Designing a minibinder against ribosomal protein bS6

A binder that lies across a beta sheet has to cover exposed nonpolar side chains while accommodating the charged groups around them, which are costly to separate from water. This site on the small ribosomal subunit protein bS6 of Halalkalibacterium halodurans posed that problem. All structures here were predicted, and all binding outcomes were computed from them rather than measured.

Target sequence: MRKYEIMYIIAPNLEEAANKEIIERFNGVLTNQGAEIEKVEEMGKRRLAYEINKFREGYYVLLNVKADADAIAEFNRLIKINDNVIRVLITKDEE

Starting binder, 93 residues: GFVKKFKEIEKVLKKKGIKVDFMALVKEDMSEEELEALPEKDGFRERMKKKMEEFKKKIEKSDDKKELLLLIMDAIEEVIVPMKEHKKEYGNQ

The predicted pose of the binder on its target:
């Protein structure tokens, strides 16, 4: 298992309860695949650096996880097809 | 070109302990050839090169991993997303 950083952005128009449901769902995807979640940080609503016609804000979530590549691939597959997640960034800890 | 600039940025981030493949983020919507051929409508290519250089300078100054991840996310919105939108609007030229 290796350390990963995952940052993703939830659409800004959701209620707080819906945000938490999405967060719990994707945490569950990771843990069901055997990953260890070291930290979940809800960074909250932030202005996007680039103004586009549809989105000017997003709800940022940061995860620190220990996972194998299969768990990360499944997370990535599922989160990219979720209509309420605008963006996902997954980085691997090289050190 | 854009590809070379992305590779330079990836090298900087790798030295800071972060592995990111910017070309993988782009490849789902365009090839390397298509990226290098993005039209120069209204100074687009020069604006993107300037934003990429500004981003590179910001990551060179930071050793905080959380800050670096936020900067990378900003760059996706400021550079990669506009490149994809530009390709969709003008890429048939």
């Amino acid at each position: 298992m290796r350390k990963y950083e995952i940052m993703y952005i939830i659409a800004p128009n959701l209620e707080e309860a819906a945000n938490k449901e999405i967060i719990e769902r994707f945490n569950g995807v990771l843990t069901n695949q055997g990953a260890e979640i070291e930290k979940v940080e809800e960074m909250g609503k932030r202005r996007l650096a680039y103004e586009i016609n549809k989105f000017r804000e997003g709800y940022y979530v940061l995860l620190n996880v220990k996972a194998d590549a299969d768990a990360i691939a499944e997370f990535n597959r599922l989160i990219k097809i979720n209509d309420n997640v605008i963006r996902v960034l997954i980085t691997k800890d090289e050190e | 070109g854009f590809v070379k600039k992305f590779k330079e940025i990836e090298k900087v981030l790798k030295k800071k302990g972060i592995k990111v493949d910017f070309m993988a983020l782009v490849k789902e919507d365009m090839s390397e050839e298509e990226l290098e051929a993005l039209p120069e409508k209204d100074g687009f290519r020069e604006r993107m090169k300037k934003k990429m250089e500004e981003f590179k300078k910001k990551i060179e100054k930071s050793d905080d991993k959380k800050e670096l991840l936020l900067l990378i996310m900003d760059a996706i919105e400021e550079v990669i997303v506009p490149m994809k939108e530009h390709k969709k609007e003008y890429g048939n030229q």

In the starting model, the binder's fifth helix laid L69, L70, I72 and M73 across the target's sheet, around target M7 and L89. A binder loop spanning G17 to V20 ran alongside target T91 to E94.

The first mutant combined E28L and E78L, and the predicted outcome for engagement of the target was essentially no change. In the binder's second helix, L28 gave up the salt bridge to target K80, while in the fifth, L78 rested on target A49 as the glutamate had. The salt bridge seemed dispensable in this pairing, and the start remained the running best.

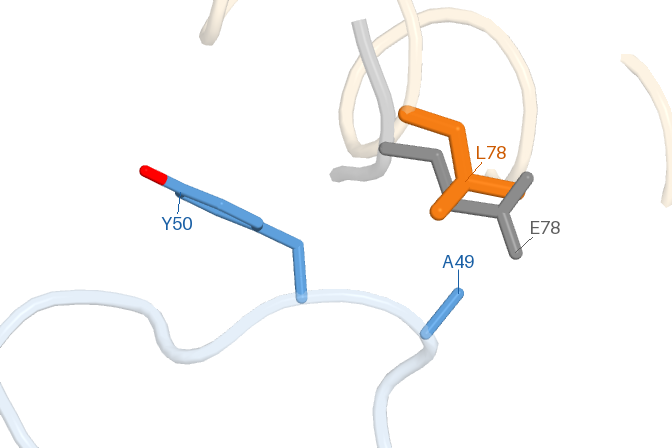
E78L near target A49 and Y50, with the old side chain gray, the new one orange and target residues blue. Only one of the repeated predictions is pictured each time, with dashes for its possible hydrogen bonds; the text follows the consensus of the predictions, so the two can differ.

In the K19G and E77M mutant, predicted recognition of the target was far better. G19 kept the backbone hydrogen bond to target K92 and shed a positive charge near that lysine, along with a contact to target E94. Position 77 left target Y50 and a salt bridge with R87 to lie against target L48 and I52. Less repulsion, better nonpolar packing or both could explain the gain. This became the running best.

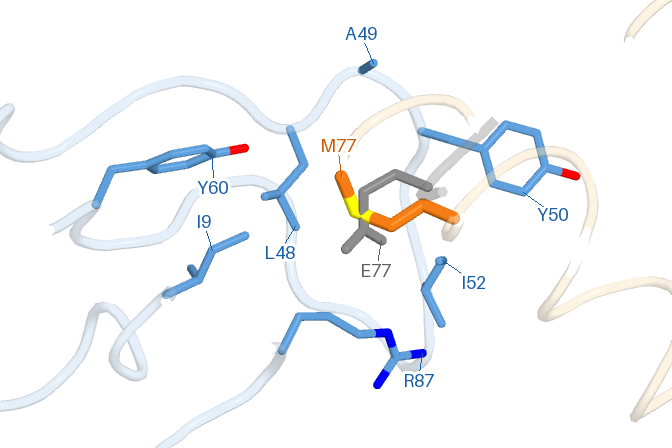
E77M among target L48, Y50, I52 and R87.

According to the model, G19Q with M73E greatly decreased binding. Binder M73 had sat on target M7, I9, R87 and L89, but the mutant could not be placed reliably, so its contacts were unknown. Burying a carboxylate on that largely nonpolar patch was a plausible cause, though the loop change may have contributed.

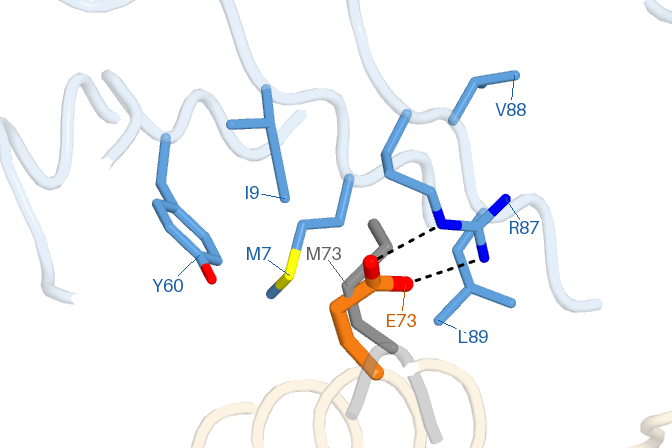
M73E with target M7, I9, R87 and L89.

The predicted outcome of G19Q with L69S was a large loss of engagement. Q19 kept the backbone bond and added packing against target K92 and E94. Binder L69 had covered target E5 and T91, whereas serine only hydrogen-bonded to E5. Lost nonpolar cover may have mattered, but G19Q was never tested alone.

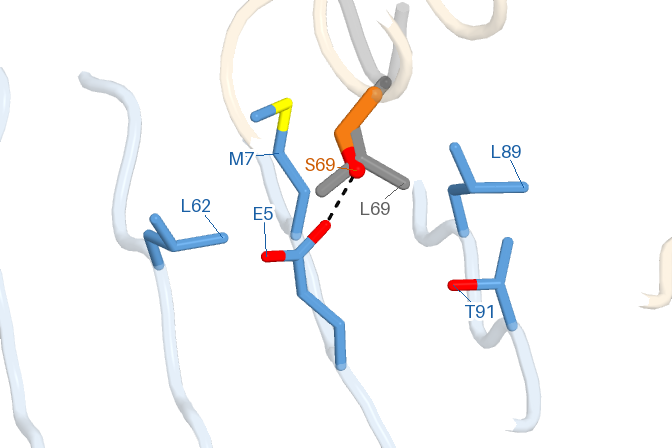
L69S beside target E5, M7 and T91.

In the K66R and V81S mutant, modelled recognition was intact. R66 preserved the salt bridge to target E41 and the contact with M43, though not with L62. S81 hydrogen-bonded to target R87, which valine had only grazed. The new bond brought no evident net benefit, and neither change was kept.

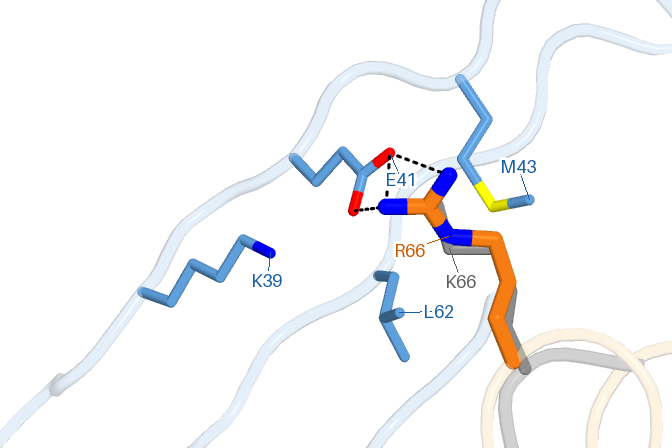
K66R near target E41, M43 and L62.

The model indicated that L25Y increased binding. Leucine at this second-helix position had made no lasting contact, whereas tyrosine reached target L89 and hydrogen-bonded to the backbone of target I90. A long aromatic side chain tipped with a hydroxyl apparently suited a strand offering both nonpolar surface and an available backbone group. L25Y joined the running best.

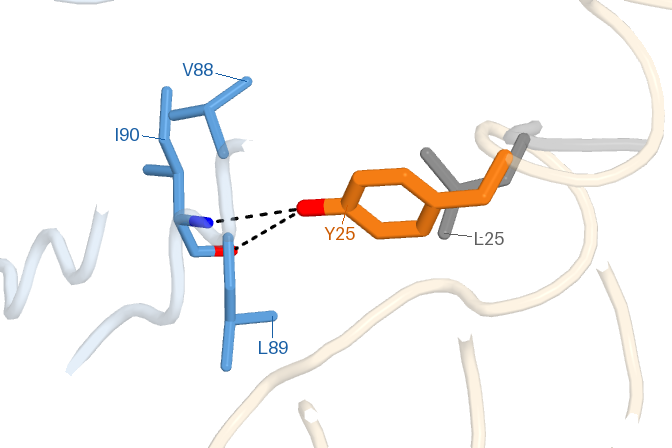
L25Y alongside target V88, L89 and I90.

For L70A, the computed outcome was a loss of engagement. Leucine had filled the space among target M7, M43, R46 and Y60, while alanine scarcely reached M7. The methyl group probably left this part of the sheet poorly covered, and L70 stayed.

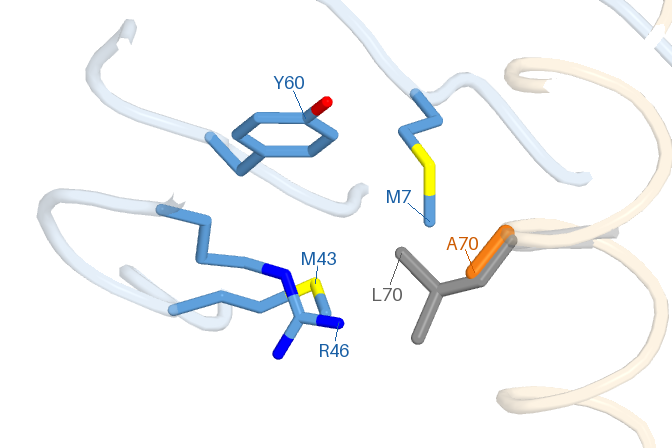
L70A facing target M7, M43, R46 and Y60.

With Y25V and M77Q, predicted recognition was poorer. V25 lost the tyrosine's hold on target L89 and I90. In the running best, M77 touched target I9, L48, A49 and I52; glutamine dropped I9 and I52 but hydrogen-bonded to target Y60 and the A49 backbone. Those bonds apparently did not repay the combined losses.

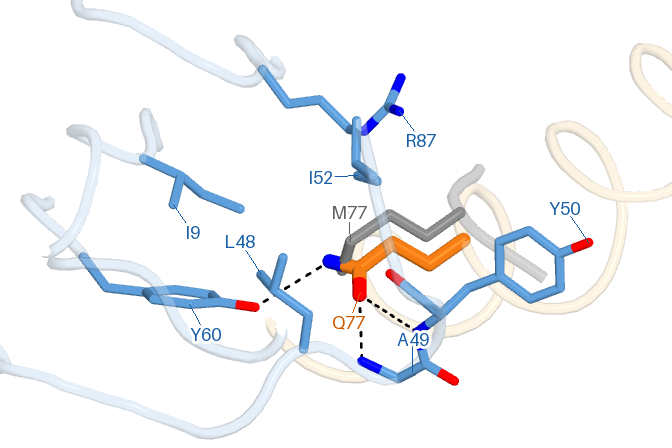
M77Q among target I9, L48, A49, I52 and Y60.

According to the model, F55Y with E78A increased binding. Y55, in the binder's fourth helix, brushed target A49, where phenylalanine had made no stable contact. A78 only skimmed target A49 and Y50, whereas glutamate had pressed against A49. Such light contacts did not explain the gain, although removing a charge beside a nonpolar loop might have helped. Both changes entered the running best.

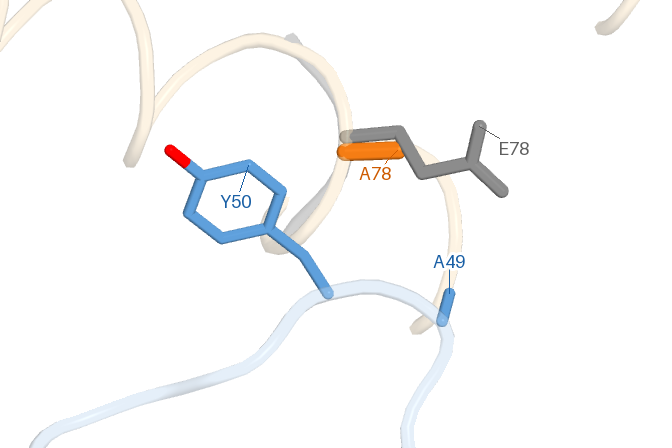
E78A next to target A49 and Y50.

The predicted result of I18K with L70P was a large loss. K18 traded packing on target T91 for salt bridges to target E5 and D93, while binder K65 lost its own bridges to them. P70 retained only target M7. Proline lacks the amide hydrogen a helix needs, so backbone strain may have compounded the lost packing.

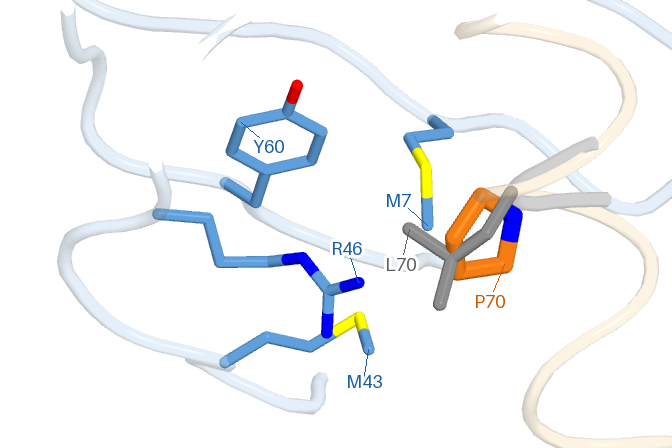
L70P opposite target M7, M43, R46 and Y60.

In the G17N and M77W mutant, computed recognition was far poorer. N17 kept the backbone bond to target E94 and also leaned against that residue. W77 lay on target R87, away from the I9, L48, A49 and I52 patch that methionine had occupied. The rigid indole may have been too bulky to enter, though losing the loop glycine could also have hurt.

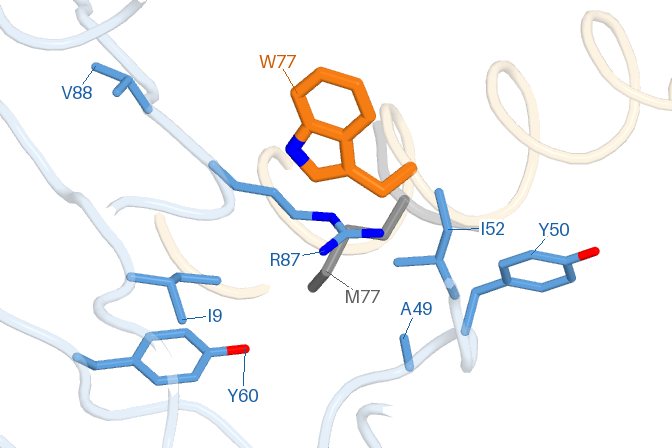
M77W with target I9, A49, I52 and R87.

The model had Y25F with I72L sharply decreasing binding. Both positions still touched target L89, but phenylalanine, lacking the hydroxyl, lost the bond to the target I90 backbone. Binder M73 also left target V88, and binder K84 came near the similarly charged target R87. The missing bond and the altered branching at 72 were both possible causes.

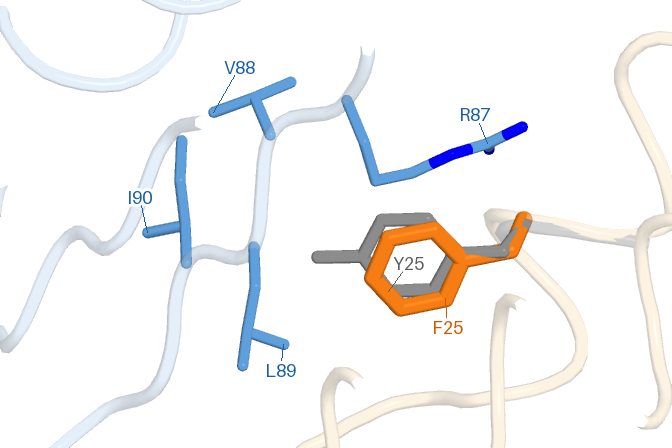
Y25F beside target L89 and I90.

The outcome of M73Y alone was a large loss in predicted engagement. Tyrosine kept target I9, R87 and L89 and reached Y60, but gave up M7 and V88. Nearby, binder M77 lost target I9 and A49. The ring probably could not follow the surface as flexible methionine had, and disturbed its neighbour too.

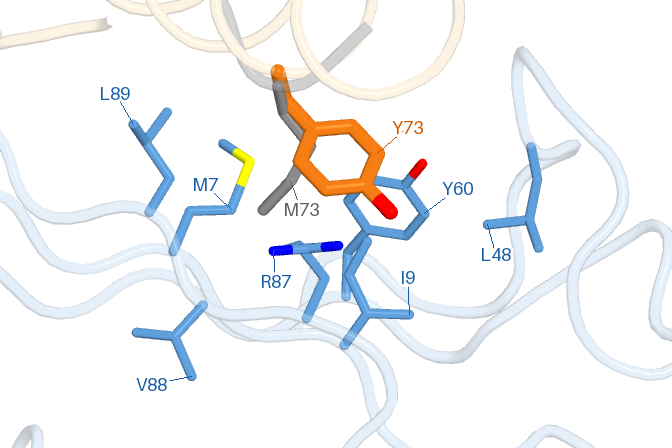
M73Y among target M7, I9, Y60, R87 and L89.

With I18N and L70Y, modelled recognition was much poorer. N18 only grazed target T91 and E94, where isoleucine had rested on T91, and binder G17 lost its backbone bond to E94. Y70 held target R46 and Y60 but not M7 or M43. Loop and helix both seemed to fit less well, despite a new salt bridge from binder D29 to target R87.

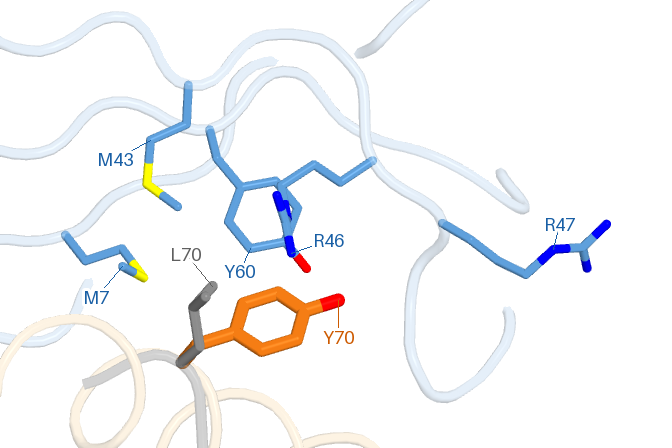
L70Y near target M7, M43, R46 and Y60.

According to the model, G17Q with I18Q greatly decreased binding. Q17 lost the backbone bond to target E94, and Q18 replaced packing on target T91 with glancing contacts to T91 and E5. Binder K14 also left E94. Since both changes lay in the loop, that segment appeared important in its own right.

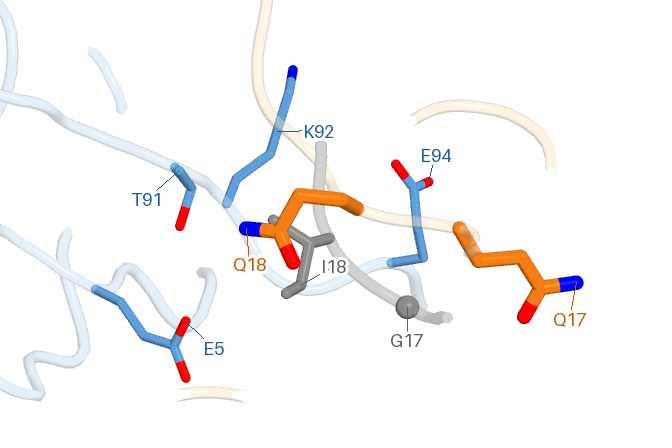
G17Q and I18Q alongside target E5, T91, K92 and E94.

The computed outcome of M77D was a loss of engagement. Aspartate abandoned target I9, L48, A49 and I52 for target Y50 and a salt bridge with R87, much like the starting glutamate. This single change suggested that nonpolar packing was worth more here than an ion pair.

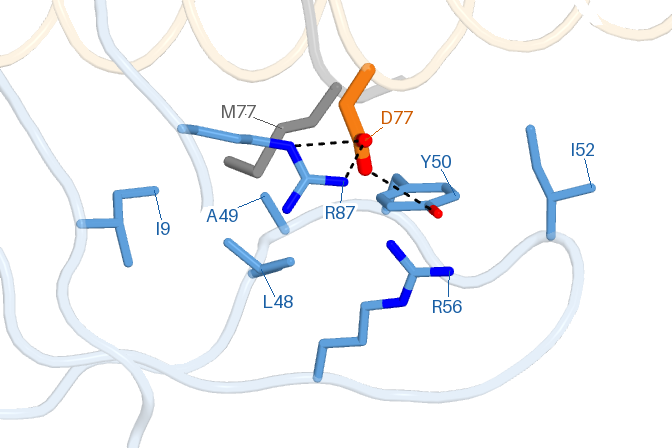
M77D with target L48, Y50, I52 and R87.

In the G17I and L70H mutant, predicted recognition was far poorer. I17 exchanged the backbone bond to target E94 for packing on target T91, which binder I18 no longer touched, and binder G19 lost its bond to target K92. H70 kept leucine's partners. A shifted loop, a polar ring against the target's methionines, or both may have been responsible.

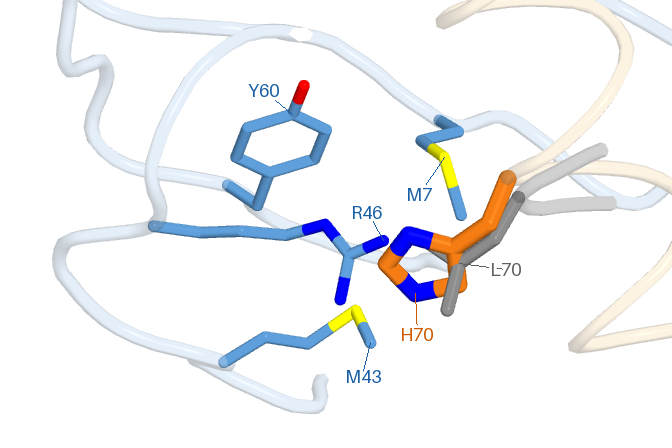
L70H facing target M7, M43, R46 and Y60.

In the model, K66L left binding about the same. Leucine stayed on target M43 but lost target L62 and the salt bridge to E41. That ion pair probably contributed little overall, as is common where water competes for the charges. The change was not kept.

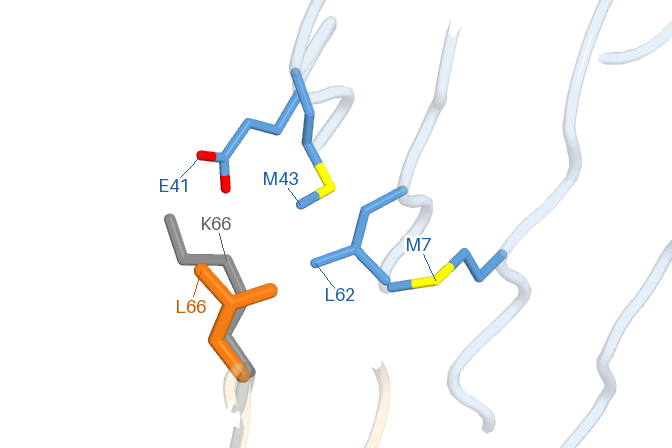
K66L beside target E41, M43 and L62.

The predicted outcome of V81N was no appreciable change. Asparagine lay against target Y50, as valine did in the running best, although binder K66 lost target L62. Position 81 seemed to tolerate a small polar side chain, and the running best stood.

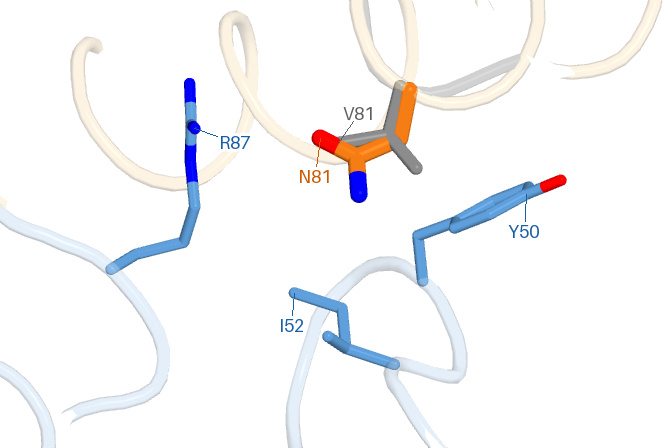
V81N near target Y50, I52 and R87.

The best design overall carried K19G, L25Y, F55Y, E77M and E78A. It had a confidently modelled interface and was predicted to bind far better than the start.

Final sequence: GFVKKFKEIEKVLKKKGIGVDFMAYVKEDMSEEELEALPEKDGFRERMKKKMEEYKKKIEKSDDKKELLLLIMDAIMAVIVPMKEHKKEYGNQ

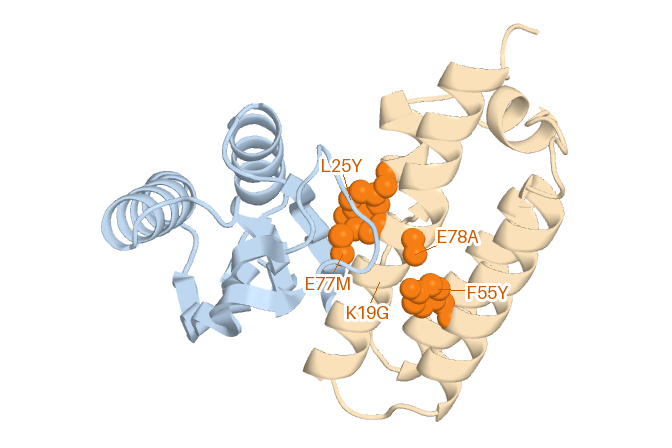
The whole final complex, with the target pale blue, the binder pale orange and side chains that differ from the start as orange spheres.

Taken together, the predictions favored a binder helix with nonpolar, non-aromatic side chains against the sheet. Single changes supported L70 among target M7, M43, R46 and Y60, M73 over target M7, I9 and L89, and M77 against target L48 and I52. Mutants with shortened, polar, charged or ring-bearing replacements at these positions all fared worse. Support for L69 and I72 came only from paired changes.

Around that core, the predictions favored Y25 reaching the target I90 backbone, and a G17, I18, G19 loop that hydrogen-bonded to the target's backbone while covering target T91. Y55 and A78 helped as a pair, whereas binder positions 28, 66 and 81 tolerated the changes tried. The models argued against enlarging the loop glycines, making position 18 polar, or trading fitted nonpolar contacts for extra salt bridges and hydrogen bonds.